Scientist: Let's start with the target, PII uridylyl-transferase from Pasteurellaceae, an enzyme of bacterial nitrogen signalling. This sequence may be only one domain of it: MRFLNLDKTDQTEMELFALDRAGLLADVSAVFCELELNLCNAKITTIGEKAEDFFILTNKEDRALNEMERKALLERLLHILN
The binder is a nanobody, numbered sequentially along its chain rather than by an antibody scheme. Its starting sequence: QVQLVESGGGLVQAGGSLRLSCAASGRILSTYLFGWFRQAPGKEREFVAAIFWSDDDAYYADSVKGRFTISRDNAKNTVYLQMNSLKPEDTAVYYCAALDILSSALYFGRWDYWGQGTQVTVSS
How does it sit?

Colleague: Poses and outcomes alike are computed here; nothing has been measured in an assay. In the modelled pose, CDR3 lies along a target strand, where the backbones of the binder's L106 and F108 pair with the target's E13, E15 and F17. CDR2 sits over a target helix: F52 packs against K71 and E75, D55 forms a salt bridge with K71, and Y59 hydrogen-bonds to E75. D57 lies close to E75, acid beside acid. This design is the first template.

Scientist: The first step is L102N, in CDR3. L102 packs against the target's E67. What happens?

Colleague: The design is about as likely to bind as before, by the model, so the template stays. N102 only grazes E67 and R70, and F52 and Y59 lose some packing on the helix while D57 gains a salt bridge with K71. Perhaps these small gains and losses offset each other.

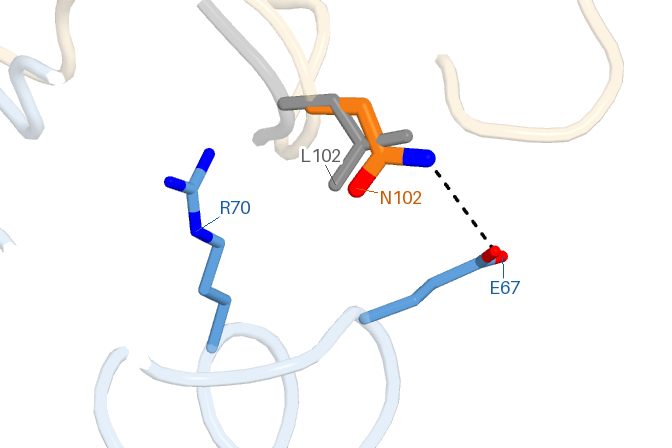
L102N, with the target's E67 and R70. Here and below, any dashes link polar atoms that lie close in one sampled model; the text goes by what most predictions agree on, which may be fewer bonds.

Scientist: Next is T31S in CDR1. T31 also packs on E67. Does the substitution matter?

Colleague: Predicted affinity is essentially unchanged, and the template is kept. S31 makes only slight contact with E67. Serine is just a methyl group smaller than threonine, which probably explains how little changes.

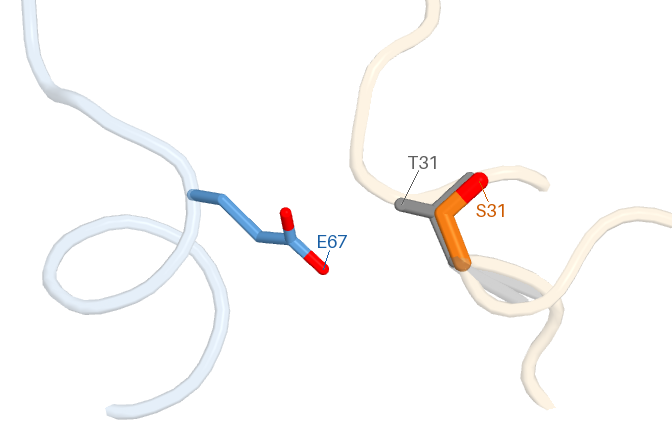
T31S, with the target's E67.

Scientist: Now a pair, D57N/I101Y. D57 is the CDR2 acid near E75; I101, in CDR3, packs on K71 and L74 while its backbone hydrogen-bonds to R70. How does the pair fare?

Colleague: It ranks better than the template and replaces it. N57 now hydrogen-bonds to E75, and Y101 keeps the backbone bond to R70 while packing on R70, K71 and L74. A likely reason is that neutral asparagine ends the repulsion with E75 while tyrosine covers more surface, but the step can't divide the credit.

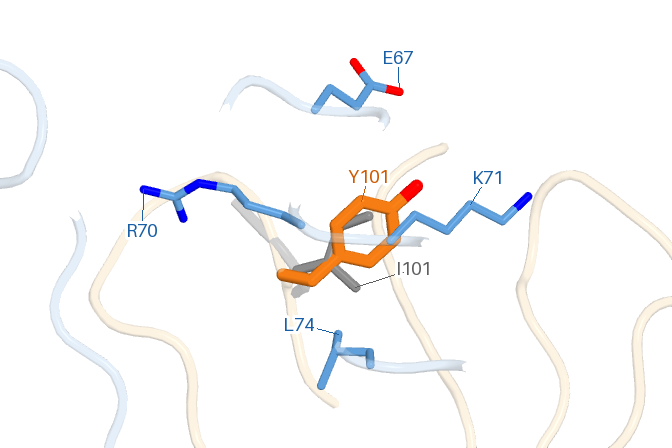
I101Y, with the target's E67, R70, K71 and L74.

Scientist: On that template, Y101K/A105Q changes two CDR3 positions. Y101 has the contacts you just gave, and A105 packs on the target's E13. What does the model say?

Colleague: Much less likely to bind, so the template stays. The model can't settle on a placement for this variant, which leaves no new contacts to read. Lysine at 101 would put a positive charge near R70 and K71, a plausible source of trouble, but A105Q changes at the same time.

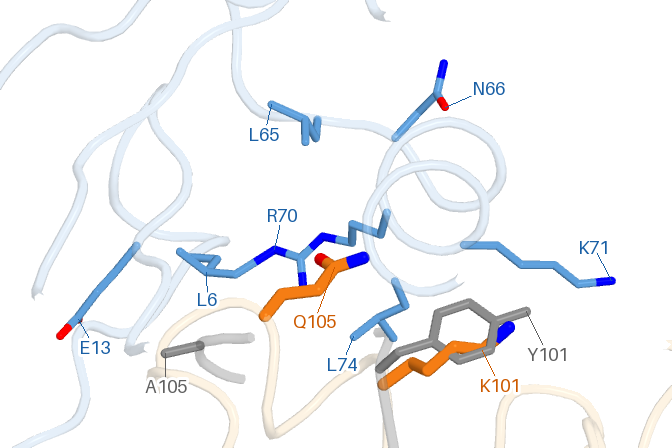
Y101K and A105Q laid onto the earlier design's pose, with target residues including E13, R70, K71 and L74.

Scientist: Then L106M. L106 packs on T12, M14, R70, L73 and L74, and its backbone pairs with E13 and E15. Does methionine do the same job?

Colleague: By rank, yes: there is no real difference, and the template is unchanged. Yet the pose shows M106 packing only on R70, with the backbone pairing gone. The contacts don't explain why so little is lost; methionine's similar size and greasiness may be part of it.

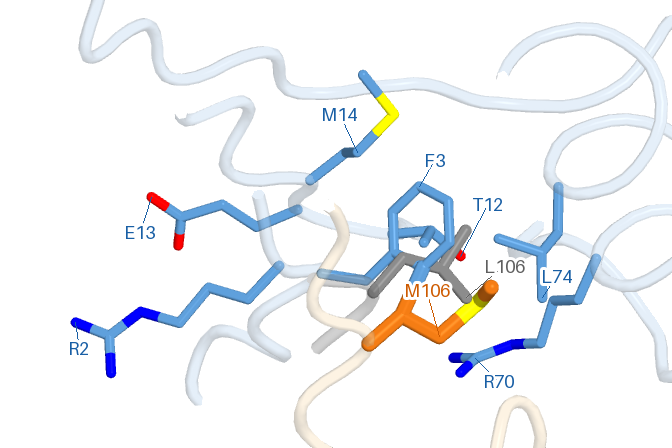
L106M, with target residues including T12, E13, M14, R70 and L74.

Scientist: Y101T/R110K comes next. Y101 packs on R70, K71 and L74, and R110 packs on the target's F17. What is the outcome?

Colleague: Predicted affinity is far lower, and the template holds. Again the model finds no reliable pose. Threonine is much smaller than tyrosine and has no ring, so lost coverage at 101 is a fair guess, though R110K could contribute.

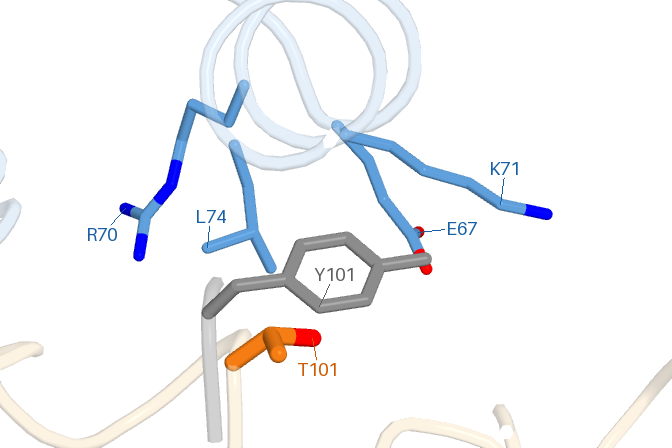
Y101T, with the target's E67, R70, K71 and L74.

Scientist: What about A105G on its own, given that A105 packs on E13?

Colleague: It ranks level with the template, which stays. G105 just brushes E13 and R70. Alanine's side chain is a single methyl, so there was probably little to lose.

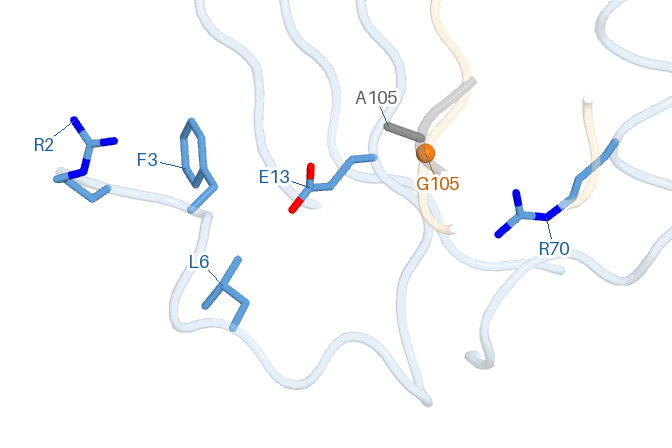
A105G, with target residues including E13 and R70.

Scientist: L102N returns, now on the template carrying N57 and Y101. L102 still packs on E67. Is the answer the same?

Colleague: No. This time the design is more likely to bind, by the model, and it becomes the template. N102 keeps the packing on E67, while L33 and F52 both gain contact with L74. A polar side chain may suit the charged E67 better than leucine does, but the neutral result on the starting design suggests the benefit depends on the surroundings.

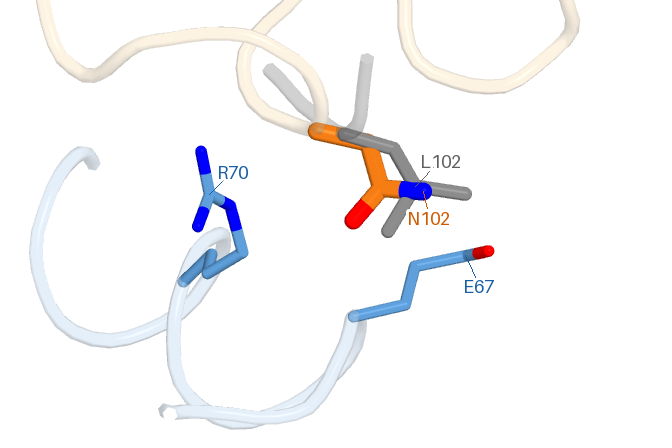
L102N on the newer template, with the target's E67 and R70.

Scientist: N102P/S103G alters that same stretch. N102 packs on E67, and the backbone of S103 hydrogen-bonds to R70. Where does that land?

Colleague: Far below the template, which is retained. No dependable pose emerges. Proline stiffens a backbone and glycine loosens one, so the loop may no longer hold its shape; the pair doesn't show which change does the harm.

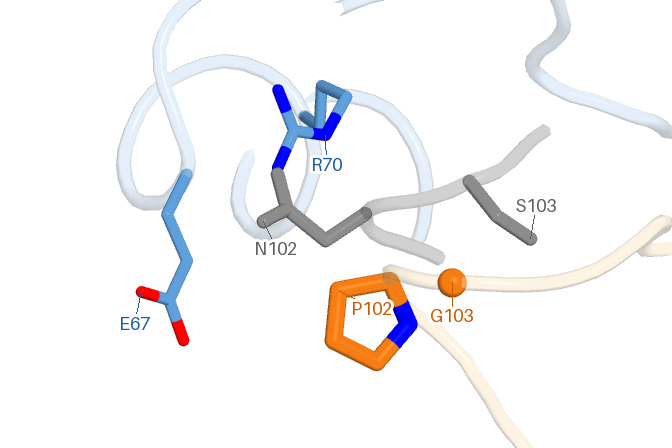
N102P and S103G, with the target's E67 and R70.

Scientist: Next, Y107K. Y107 has only light contact with E15 and F17 in the template. What does lysine do there?

Colleague: It lifts the ranking by a large margin, and the variant becomes the template. K107 packs on E15, the backbone of S104 gains a hydrogen bond to R70, and L106 packs on M14 and R70. L33 and F52 lose their contacts with L74. The simplest inference is charge: a positive lysine suits the negative E15.

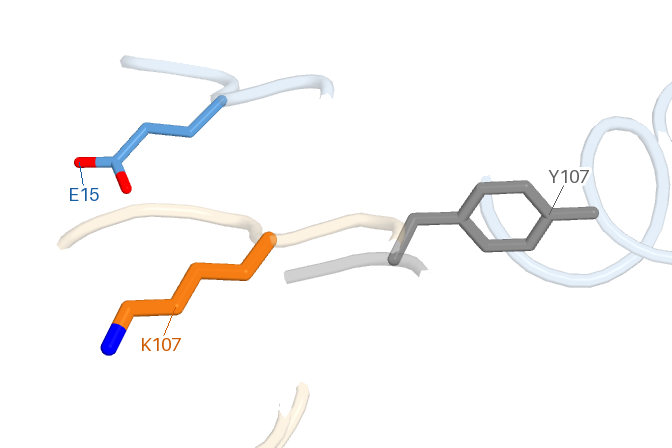
Y107K, with the old binder laid onto the new pose, and the target's E15.

Scientist: Two aromatic residues change together in F52W/F108W. F52 packs on K71, E75 and L78. F108 packs on L16, L74, L77, L78 and L81, and its backbone pairs with E15 and F17. Is tryptophan acceptable?

Colleague: Not by this prediction: the pair is much less likely to bind, and the template stays. W52 keeps its packing, adds L74 and hydrogen-bonds to E75, but N57 loses its own bond to E75. W108 keeps the backbone pairing but loses L74 and L77. Tryptophan may be too bulky for the greasy pocket around 108, though the step doesn't isolate that position.

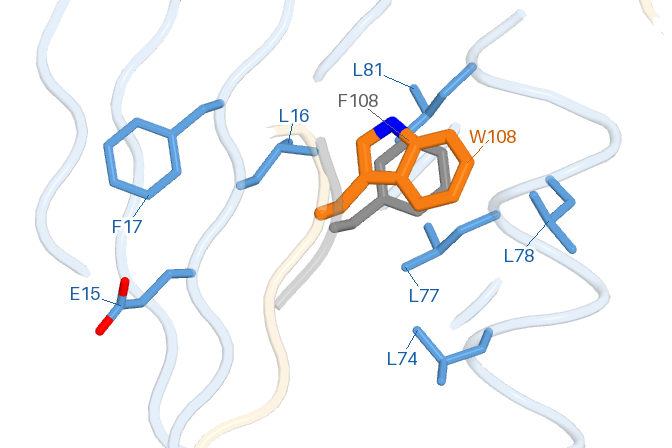
F108W, with the target's E15, L16, F17, L74, L77, L78 and L81.

Scientist: L106F is a single substitution. L106 now packs on M14, R70, L73 and L74, with its backbone paired to E13 and E15. What follows?

Colleague: A steep drop in predicted affinity, so the template is kept. F106 still pairs with the strand and packs on M14, L73 and L74, but it loses R70, and so does the backbone of S104. Phenylalanine is larger and more rigid than leucine, so it may fit poorly here.

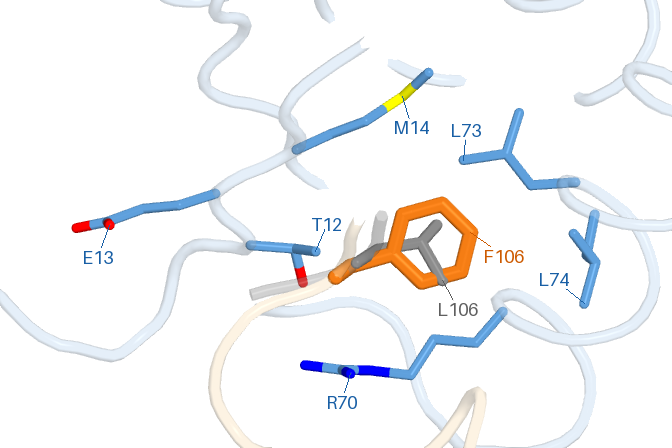
L106F, with the target's T12, E13, M14, R70, L73 and L74.

Scientist: S104F/L106Q puts a ring at 104 and an amide at 106. S104's backbone hydrogen-bonds to R70, and L106 is placed as before. How does it compare?

Colleague: It ranks far worse, and the template stands. F104 packs on the target's F3 and L6, but Q106 loses L73 and L74, and Y101 loses its contacts with R70. A polar amide is a likely mismatch for that greasy surface, though S104F may share the blame.

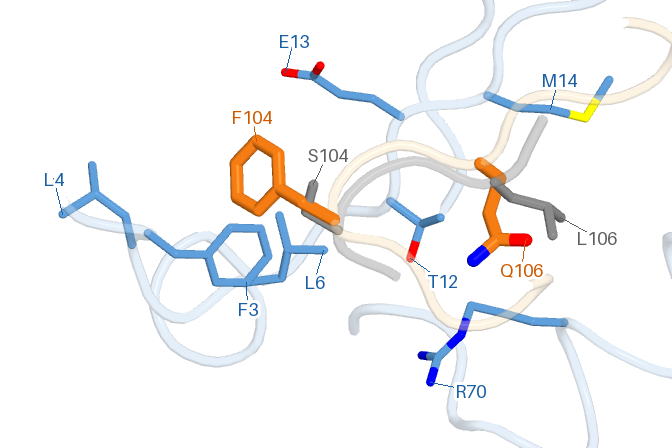
S104F and L106Q, with target residues including F3, L6, E13, M14 and R70.

Scientist: Now D56G/A105L. D56, in CDR2, has no steady contact with the target, and A105 packs on E15. Does the pair change anything?

Colleague: Yes, the model rates it more likely to bind, and it takes over as the template. G56 still touches nothing steadily, while L105 packs on E13, M14 and E15. N102 also gains a hydrogen bond to E67, though S104 loses its bond to R70. Leucine's extra greasy surface beside M14 is a reasonable explanation, but D56G can't be ruled out as a contributor.

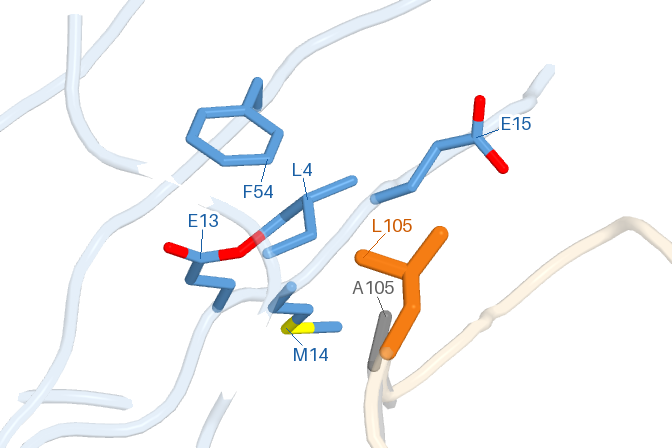
A105L, with the target's L4, E13, M14, E15 and F54.

Scientist: F108L tests the pocket residue alone. F108 packs on L16, L74, L77, L78 and L81, and its backbone pairs with E15 and F17. Is leucine enough?

Colleague: It isn't, by the model; predicted affinity falls sharply and the template remains. Oddly, L108 keeps every one of those contacts, and the only loss listed is L106's packing on R70. The contact list therefore doesn't account for the drop. The missing aromatic ring may mean a looser fill of the pocket.

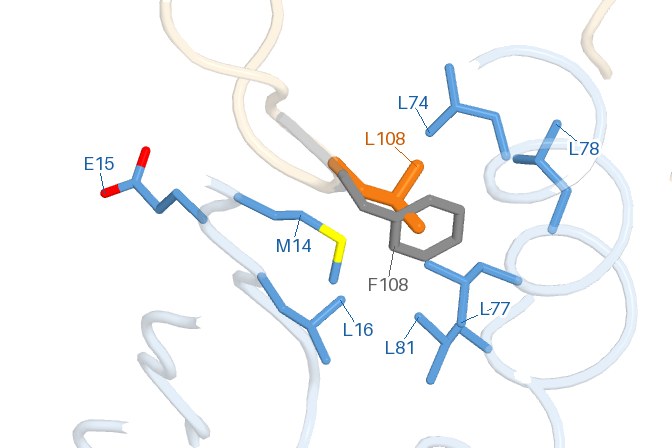
F108L, with the target's M14, E15, L16, L74, L77, L78 and L81.

Scientist: And F52P? F52 packs on K71, L74, E75 and L78.

Colleague: That is far less likely to bind, so the template doesn't change. P52 touches only K71, N57 loses its hydrogen bond to E75, and A50 loses L78. Proline is smaller and has no aromatic ring, so it probably covers too little of the helix.

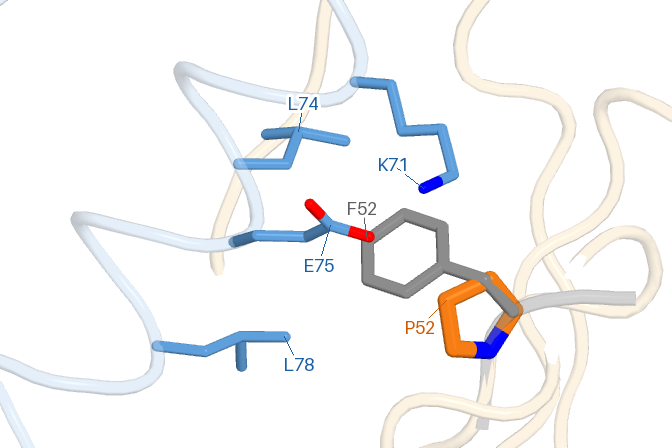
F52P, with the target's K71, L74, E75 and L78.

Scientist: Y101W/L106H changes two CDR3 contacts. Y101 packs on R70, K71 and L74 with a backbone bond to R70; L106 packs on T12, M14, R70 and L74 and pairs with E13 and E15. What is the verdict?

Colleague: Much worse in rank, and the template is retained. W101 packs on E67, K71 and L74 but loses R70 altogether. H106 keeps only M14 and the pairing with E15. Histidine is more polar than leucine, a probable handicap on this greasy patch, but the two changes can't be separated.

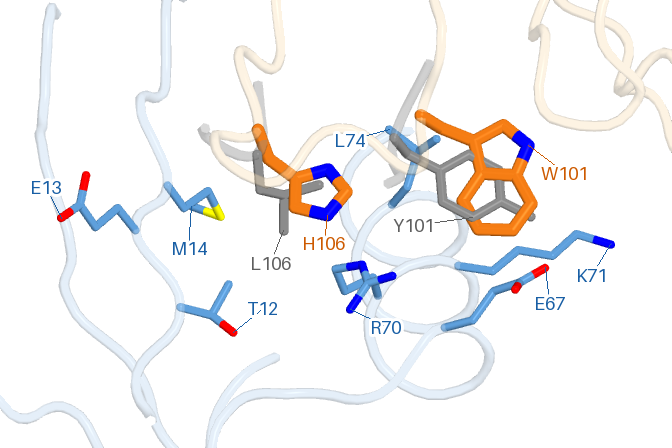
Y101W and L106H, with the target's T12, E13, M14, E67, R70, K71 and L74.

Scientist: So which design is the best overall?

Colleague: The one from D56G/A105L, which also carries D57N, I101Y, L102N and Y107K. It ranks far better than the starting design, and its predicted interface is confident. Its sequence: QVQLVESGGGLVQAGGSLRLSCAASGRILSTYLFGWFRQAPGKEREFVAAIFWSDGNAYYADSVKGRFTISRDNAKNTVYLQMNSLKPEDTAVYYCAALDYNSSLLKFGRWDYWGQGTQVTVSS

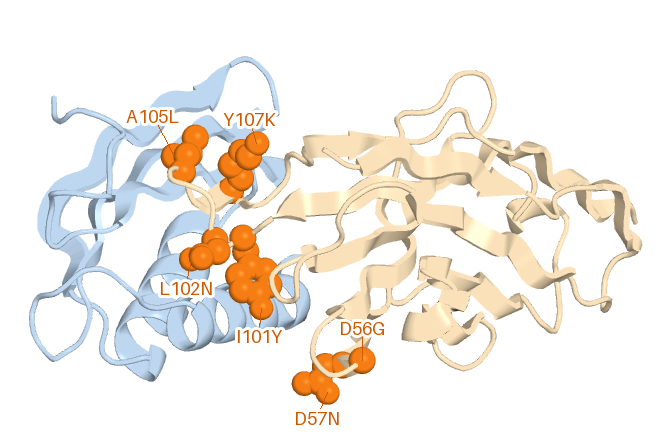
The whole final complex, target pale blue and binder pale orange, with the side chains that differ from the start as orange spheres.

Scientist: What does this target want from a binder, then?

Colleague: The predictions favor a greasy core with charges matched around it. At 108, keep phenylalanine in the pocket formed by L16, L74, L77, L78 and L81: leucine alone does badly, and tryptophan does badly alongside F52W. At 106, leucine suits the patch around M14 and L74. Methionine is tolerated and phenylalanine is not, while glutamine and histidine appear only in losing pairs.

Scientist: And over the helix?

Colleague: Position 52 needs broad packing on K71, L74, E75 and L78, so avoid proline; tryptophan there is untested alone. Tyrosine is the best residue seen at 101, next to R70 and K71, but every change there came with another, so the case against lysine, threonine and tryptophan is suggestive only. Asparagine at 57 can hydrogen-bond to E75, where aspartate brings like charge close, though its gain came jointly with I101Y.

Scientist: That leaves the rest of CDR3.

Colleague: Lysine at 107, beside the acidic E15, has the clearest support: a single substitution with a large predicted gain. Asparagine at 102 suits E67, but only once 57 and 101 have changed. Avoid the proline-glycine pair at 102 and 103. At 105, glycine is neutral and leucine looks helpful, with the doubt that D56G came with it.